Substitutions in a minibinder against the molybdopterin synthase sulfur carrier subunit

The target was the molybdopterin synthase sulfur carrier subunit from Pseudomonadota, a small protein that supplies sulfur for molybdenum cofactor biosynthesis. The site spanned part of its sheet, nearby loops and one helical position, and mixed hydrophobic with polar side chains.

Target sequence: MITLLYFARLREALGTGQEQLAQPASVNTLGALRAHLAQRGGAWAKEMAEGRNLRAAVNQTVATADTPVSDGDEVAFFPPVTGG

Starting sequence of the 75-residue binder: MKRYKAEVFGEELFVRDGKPFAFFAFEMTSDDGEVIAVMLIMPVDSVAPKYRDKYKREALRAVAREFGIKHVELQ

Structure prediction before any mutation:
């Protein structure tokens, strides 16, 4: 299971601050994970869309789309304060 | 000896399972352009907004200590 955390306006927009996700076999990076969540539609599609200025961390280290994700990881998503 | 400037790019005081916590995300940039970006969730005593700046400084000190950073200035 991957633990997903959502903060700030993202938490409000998604209606939740935390969930557990069974890692899909095709999701091995942060970018793939973000795209997978966007496929849910609705608020997820809007907030996780590639053009949205969203930051993420894997196990408390801020990460990029290429950062690996594995079973047991904690992945946080949050908007930047100066996301321009 | 490197000097870092820290910017907060995420912050929230929240309650989880009846317990108060603080979330902070920091981007620390050194004089030579090294960037360290981290987030921290820490237990706190209260989610009252007046404590946010206190918790932010506490969180920054903890992160700096973890990375061996001796000189960091919050922006």
């Amino acid at each position: 299971m991957i633990t997903l955390l959502y903060f700030a306006r993202l938490r409000e927009a998604l209606g939740t601050g935390q969930e557990q996700l069974a890692q899909p076999a095709s999701v091995n990076t942060l970018g793939a994970l973000r795209a997978h969540l966007a496929q849910r539609g609705g608020a997820w599609a809007k907030e996780m869309a590639e053009g949205r200025n969203l930051r993420a961390a894997v196990n408390q280290t801020v990460a990029t789309a290429d950062t690996p994700v594995s079973d047991g990881d904690e992945v946080a998503f949050f908007p930047p304060v100066t996301g321009g | 000896m490197k000097r870092y400037k820290a910017e907060v790019f995420g912050e929230e005081l929240f309650v989880r399972d009846g317990k108060p916590f603080a979330f902070f995300a920091f981007e620390m940039t050194s004089d030579d352009g090294e960037v360290i970006a981290v987030m921290l969730i820490m237990p706190v005593d209260s989610v009252a907004p007046k404590y946010r700046d206190k918790y932010k400084r506490e969180a920054l000190r903890a992160v700096a200590r973890e990375f061996g950073i001796k000189h960091v200035e919050l922006q």

All structures and binding outcomes described here were computed, and none was measured. The starting binder could not be placed on the target with confidence. Each trial was compared with the parent sequence, meaning the best design up to that point, which stayed the same unless a replacement is stated.

In trial 1, when binder Glu12 to Phe was applied, contact with the target was predicted to weaken. The substitution exchanged an acid on the first strand for an aromatic ring. Neither version had a reliable pose, so contacts could not explain the difference.

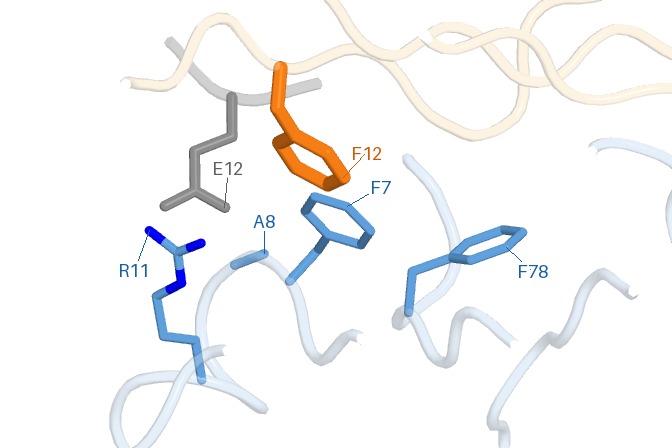
Binder Glu12 to Phe, with the old side chain in gray, the new one in orange, and target Phe7, Ala8, Arg11 and Phe78 in blue. In every panel, a dashed line is a polar contact in that particular model; the text goes by what most predictions agree on, which may be fewer bonds.

In trial 2, the predicted effect of binder Glu12 to Trp, Ala37 to Leu and Ile41 to Trp on binding was detrimental. These added bulk to the first and third strands. Placement remained uncertain, and no single substitution could be blamed.

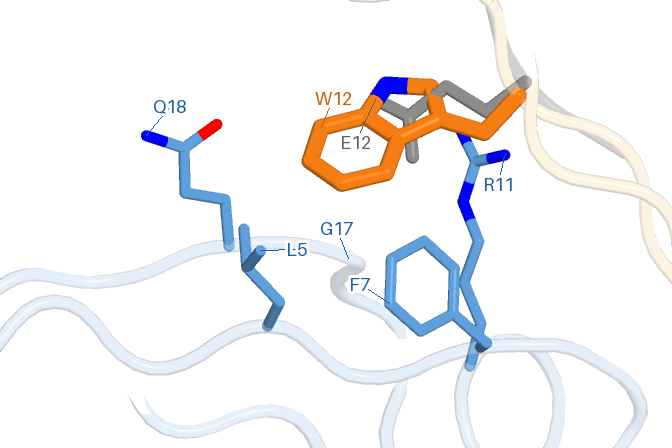
Binder Glu12 to Trp near target Leu5, Phe7, Arg11, Gly17 and Gln18, with the old binder laid onto the new pose.

If the binder carried Phe9 to Tyr, Glu12 to Tyr and Glu27 to Ile, as in trial 3, binding was expected to go down. Adding phenolic side chains and removing acids from the first two strands still produced no dependable interface to interpret.

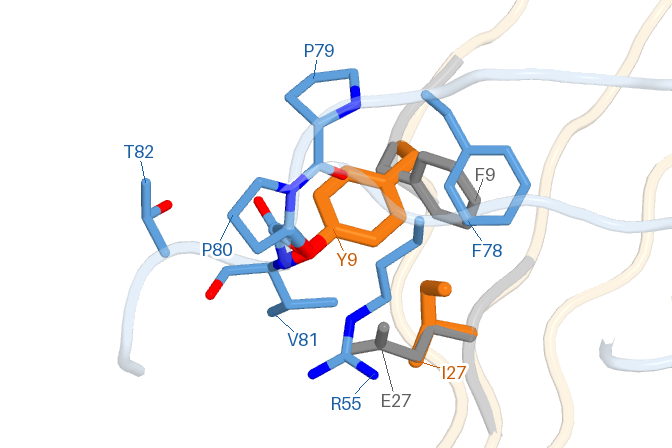
Binder Phe9 to Tyr and Glu27 to Ile near target Arg55, Phe78 and Val81, with the old binder laid onto the new pose.

When trial 4 applied binder Glu12 to Asp, contact was predicted to strengthen greatly, and this became the parent sequence. The pose was now well defined. Asp12 rested against target Phe7 and Ala8, hydrogen bonded to the Ala8 backbone and formed a salt bridge with target Arg11. Since Asp has the charge of Glu but is one methylene shorter, the gain probably came from positioning the carboxylate to meet both the backbone and the arginine.

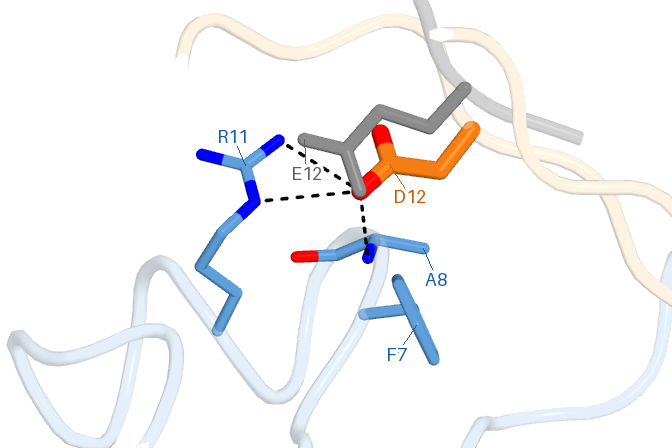
Binder Glu12 to Asp beside target Phe7, Ala8 and Arg11.

In trial 5, the computed effect of binder Asp12 to Lys was strongly detrimental. The complex lost its defined arrangement. Lysine cannot accept a hydrogen bond as the carboxylate can, and its positive charge would likely repel target Arg11.

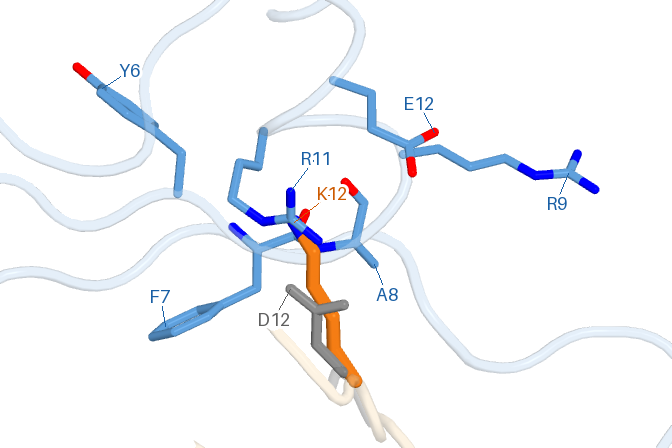
Binder Asp12 to Lys near target Phe7, Ala8 and Arg11, with the variant laid onto the earlier pose.

With binder Ala25 to Phe in trial 6, binding was expected to fall sharply. On the second strand, Ala25 had touched target Phe78, and the ring also reached target Ala57 and Val62. Binder Phe9 gained a backbone hydrogen bond to target Arg55 but left Val62 and Phe78, while binder Ala37 lost its backbone bond to target Val62. The added bulk may have wedged the surfaces apart.

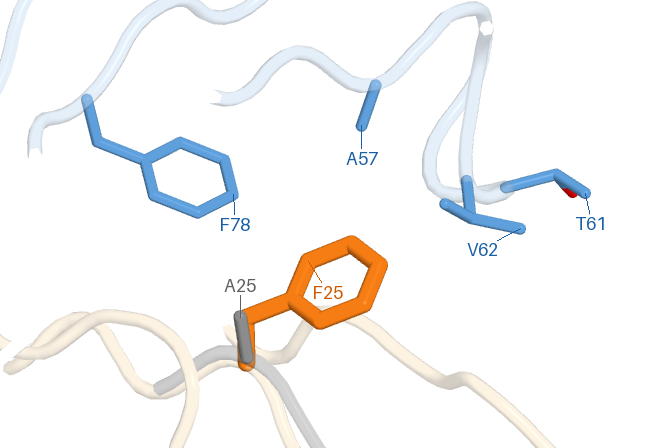
Binder Ala25 to Phe among target Ala57, Thr61, Val62 and Phe78.

When binder Val8 to Ser, Phe14 to Arg and Met39 to Ile were combined in trial 7, contact was predicted to weaken greatly. No reliable pose remained. Val8 had only grazed target Val81, but Phe14 had lain against target Phe7 and Arg11, and Met39 had contacted target Ala57, Gln60 and Ala76 while pairing with the Gln60 backbone. A positive charge near Arg11 or branching beside that pairing could have contributed.

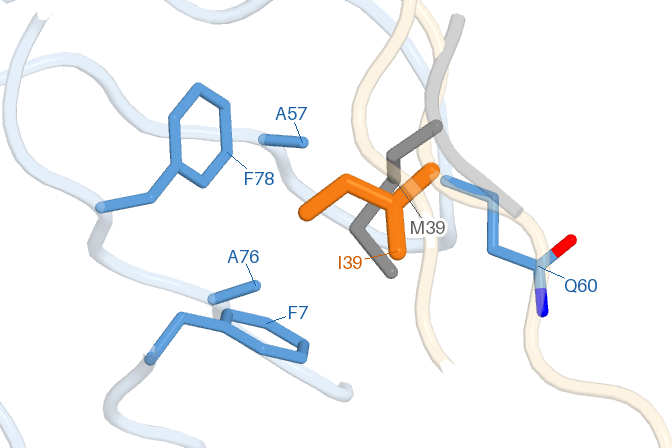
Binder Met39 to Ile near target Phe7, Ala57, Gln60, Ala76 and Phe78.

In trial 8, the modelled effect of binder Gly10 to Leu, Asp12 to Tyr and Phe23 to Leu was severely detrimental. Placement again became uncertain. The set removed the carboxylate that engaged target Ala8 and Arg11, took a ring away from target Phe7 and Phe78, and added bulk where glycine had skimmed target Phe78, Pro79 and Val81. The separate costs were unresolved.

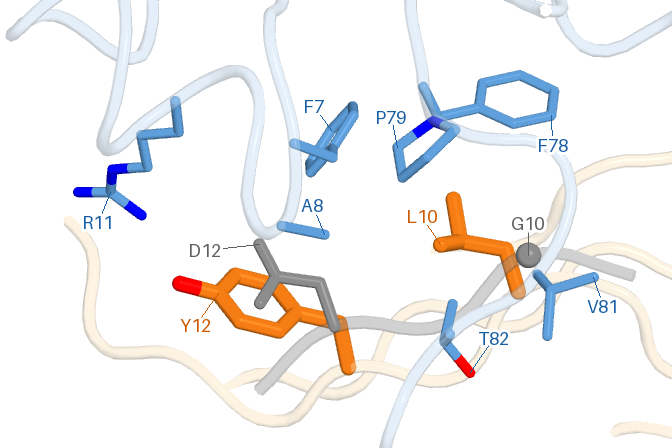
Binder Asp12 to Tyr and Gly10 to Leu near target Phe7, Ala8, Arg11, Phe78, Pro79 and Val81.

If binder Leu40 to Arg was applied, as in trial 9, binding was expected to rise substantially, and the variant became the parent sequence. Leu40, on the third strand, had made no persistent target contact. Arginine lay along target Gln60 and hydrogen bonded to its backbone, suggesting that a long donor suited this loop. The gain came although binder Met39 lost contact with target Ala57 and Ala76.

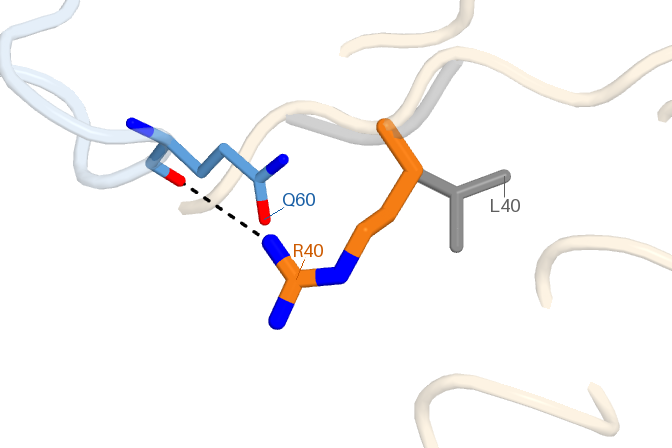
Binder Leu40 to Arg beside target Gln60.

When trial 10 applied binder Ala37 to Leu, contact was predicted to weaken markedly. Leucine still touched target Val62, but the hydrogen bond between their backbones disappeared. The larger side chain probably held the chains too far apart, and renewed contact between binder Met39 and target Ala57 did not compensate.

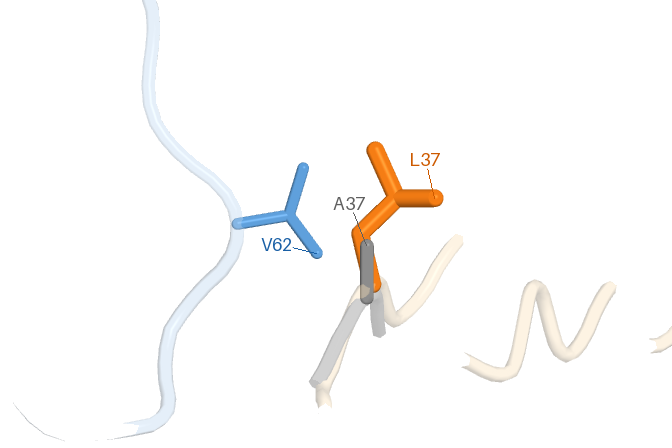
Binder Ala37 to Leu beside target Val62.

In trial 11, the predicted effect of binder Phe9 to Leu, Met28 to Leu and Val38 to Leu was favorable, and all three entered the parent sequence. Leu9 stayed against target Arg55 and Val62 but gave up contact with Phe78 and a backbone bond to Val81. Binder position 28 still lacked a steady contact, and position 38 remained marginal. Binder Met39 gained target Ala57 and lost Phe7, while binder Arg40 bonded to target Gln60 but no longer to its backbone. These shifts did not clearly explain the gain, and no substitution was isolated.

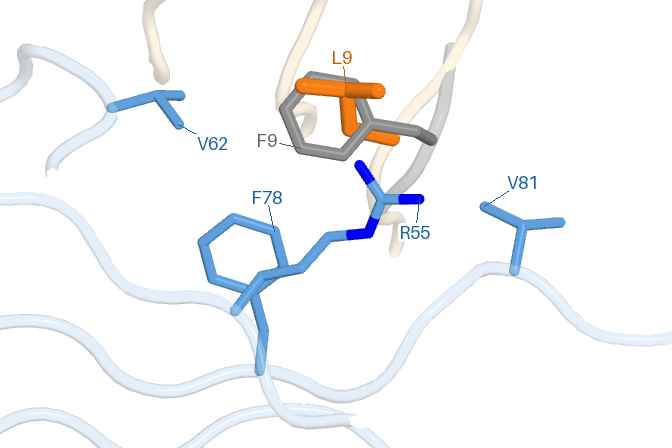
Binder Phe9 to Leu near target Arg55, Val62, Phe78 and Val81.

With binder Val8 to Ile, Leu9 to Asp and Leu38 to Phe in trial 12, binding was expected to drop steeply. Positions 8 and 38 stayed peripheral. Asp9 formed a salt bridge with target Arg55 and a backbone bond to Val81, but lost contact with Val62. Placing a charge near that hydrophobic surface may have cost more than the new bonds returned, although the other substitutions could also have contributed.

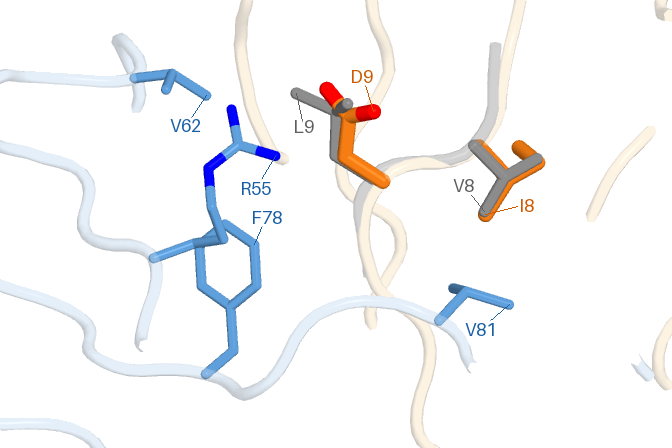
Binder Leu9 to Asp and Val8 to Ile near target Arg55, Val62, Phe78 and Val81.

When binder Leu38 to Asn was applied in trial 13, contact was predicted to weaken. Leucine had only brushed target Gln60, Thr61 and Val62, whereas asparagine hydrogen bonded to the Gln60 backbone. The contacts therefore did not account for the loss, which might reflect asparagine's poorer fit to a strand conformation.

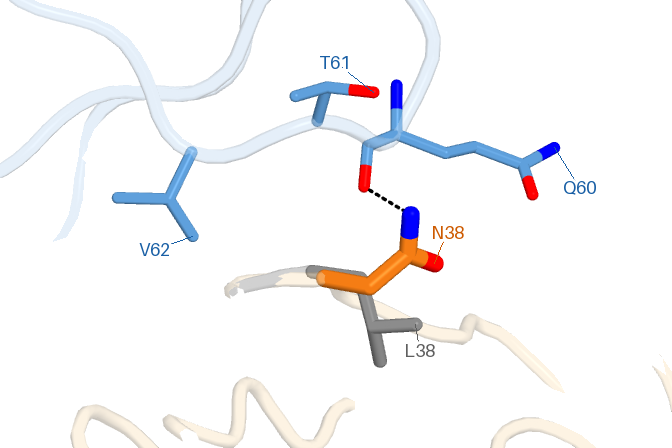
Binder Leu38 to Asn beside target Gln60, Thr61 and Val62.

In trial 14, the computed effect of binder Arg40 to Asp was strongly detrimental. The hydrogen bond to target Gln60 vanished, and aspartate, like the earlier leucine, made no lasting contact. This supported a need for both reach and a hydrogen bond donor.

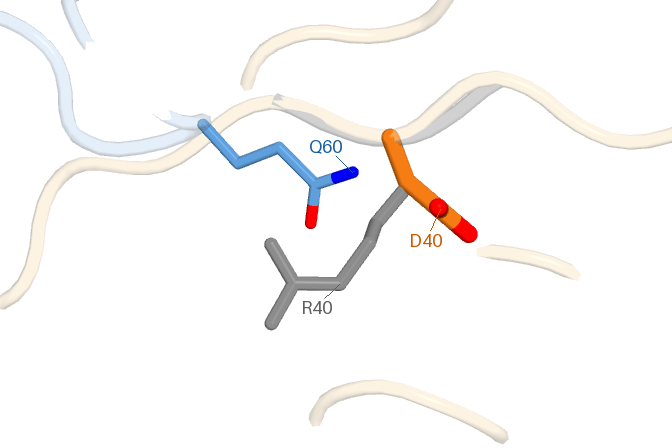
Binder Arg40 to Asp beside target Gln60.

If binder Phe14 to Leu was applied, as in trial 15, binding was expected to stay about flat, and the parent sequence was kept. Leucine preserved the contact with target Phe7 and also touched Arg11. An aliphatic side chain apparently served about as well as a ring at this first-strand position.

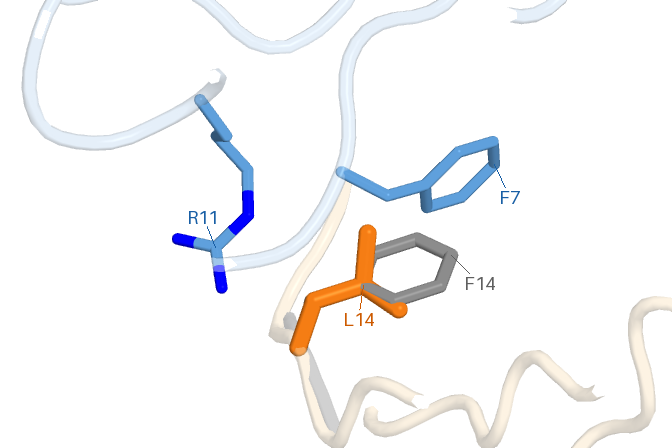
Binder Phe14 to Leu beside target Phe7 and Arg11.

When trial 16 applied binder Phe23 to Leu, contact was predicted to weaken. On the second strand, phenylalanine had spanned target Phe7 and Phe78, but leucine reached only Phe7. Binder Arg40 also shifted its hydrogen bond to the backbone of target Gln60. Here the breadth of the ring seemed to matter for covering the aromatic patch.

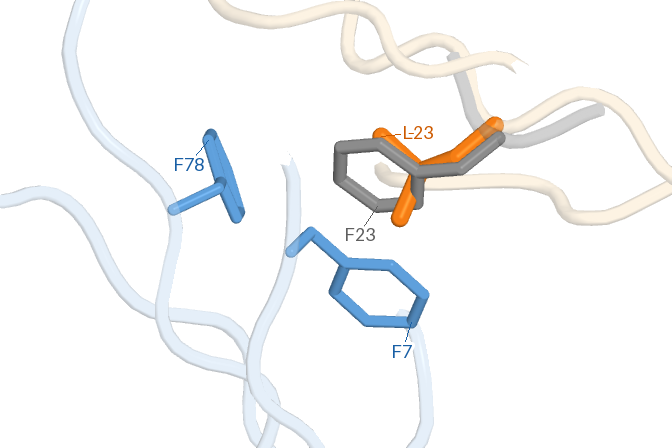
Binder Phe23 to Leu beside target Phe7 and Phe78.

In trial 17, the modelled effect of binder Ala37 to Ile was highly detrimental. As with leucine, the side chain still met target Val62 but the backbone bond was lost. Binder Arg40 also lost its bond to target Gln60, consistent with bulk displacing the third strand from the loop.

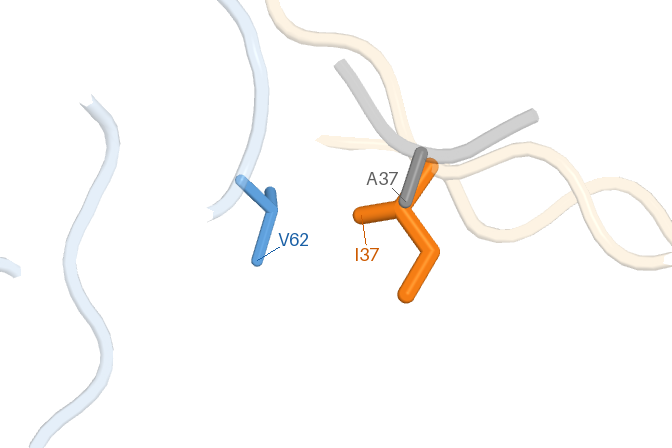
Binder Ala37 to Ile beside target Val62.

With binder Phe14 to Ile, Arg16 to Met and Arg40 to Asn in trial 18, binding was expected to fall sharply. Ile14 kept target Phe7 and added Arg11, and Met16 settled against target Gln18, which arginine had only grazed. Binder Asp17 and Glu66 gained hydrogen bonds to target Gln18 and Gln60, respectively. However, Asn40 scarcely reached Gln60, and binder Leu9 and Glu11 parted from target Arg55 and Val81, respectively. The shorter donor at position 40 was a plausible but unisolated cause.

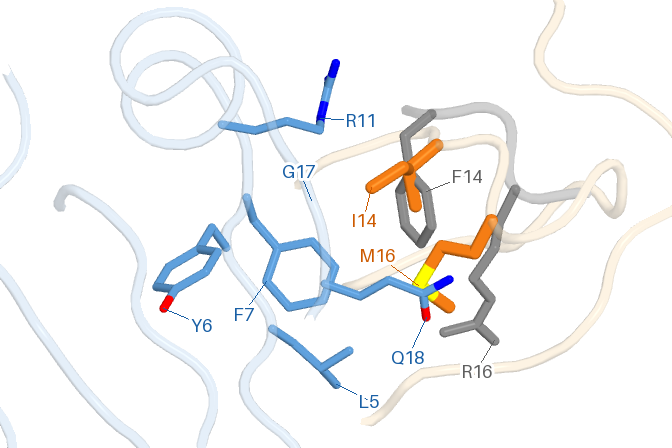
Binder Phe14 to Ile and Arg16 to Met near target Leu5, Phe7, Arg11 and Gln18.

When binder Val8 to Leu, Leu9 to Tyr and Ala37 to His were combined in trial 19, contact was predicted to weaken greatly. Leu8 engaged target Val81 more fully, Tyr9 added contact with target Phe78 and a hydrogen bond to Arg55, and His37 kept the backbone bond to target Val62. The contacts left the loss unexplained, though crowding at position 37 would fit the other enlargements there.

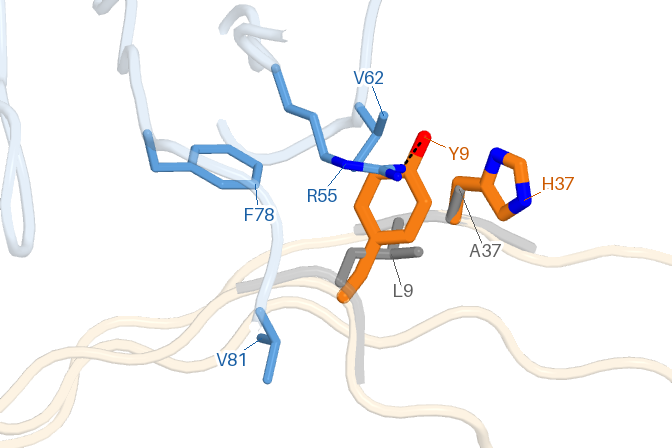
Binder Leu9 to Tyr and Ala37 to His near target Arg55, Val62, Phe78 and Val81.

The best design overall came from trial 11 and carried Phe9 to Leu, Glu12 to Asp, Met28 to Leu, Val38 to Leu and Leu40 to Arg. It had a confidently modelled interface and was predicted to bind far better than the start.

Final sequence: MKRYKAEVLGEDLFVRDGKPFAFFAFELTSDDGEVIALMRIMPVDSVAPKYRDKYKREALRAVAREFGIKHVELQ

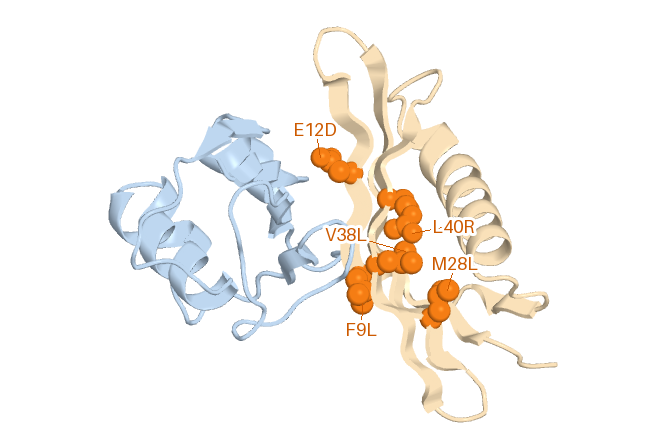
The final complex, with the target in pale blue, the binder in pale orange and side chains that differ from the start as orange spheres.

Against this target, the predictions favored two polar anchors on the binder: a short acid at position 12 for target Arg11 and the Ala8 backbone, and a long donor, arginine, at position 40 for target Gln60. They also favored hydrophobic cover over target Phe7 and Phe78, supplied by binder Phe23, a small Ala25, Ile41 and either Phe or Leu at position 14. Binder Ala37 and Met39 paired backbones with target Val62 and Gln60, respectively. Binder Leu9 lay against target Arg55 and Val62, and binder Glu11 against target Val81.

The predictions disfavored enlarging binder Ala25 or Ala37, lengthening Asp12 or reversing its charge, replacing Arg40 with Asp, and exchanging the Phe23 ring for Leu. Added polar bonds were no assurance of better predicted binding, as the variants with binder Asn38 or Asp9 showed. The favored binder kept its anchors within reach and used small side chains where the surfaces appeared to meet most closely.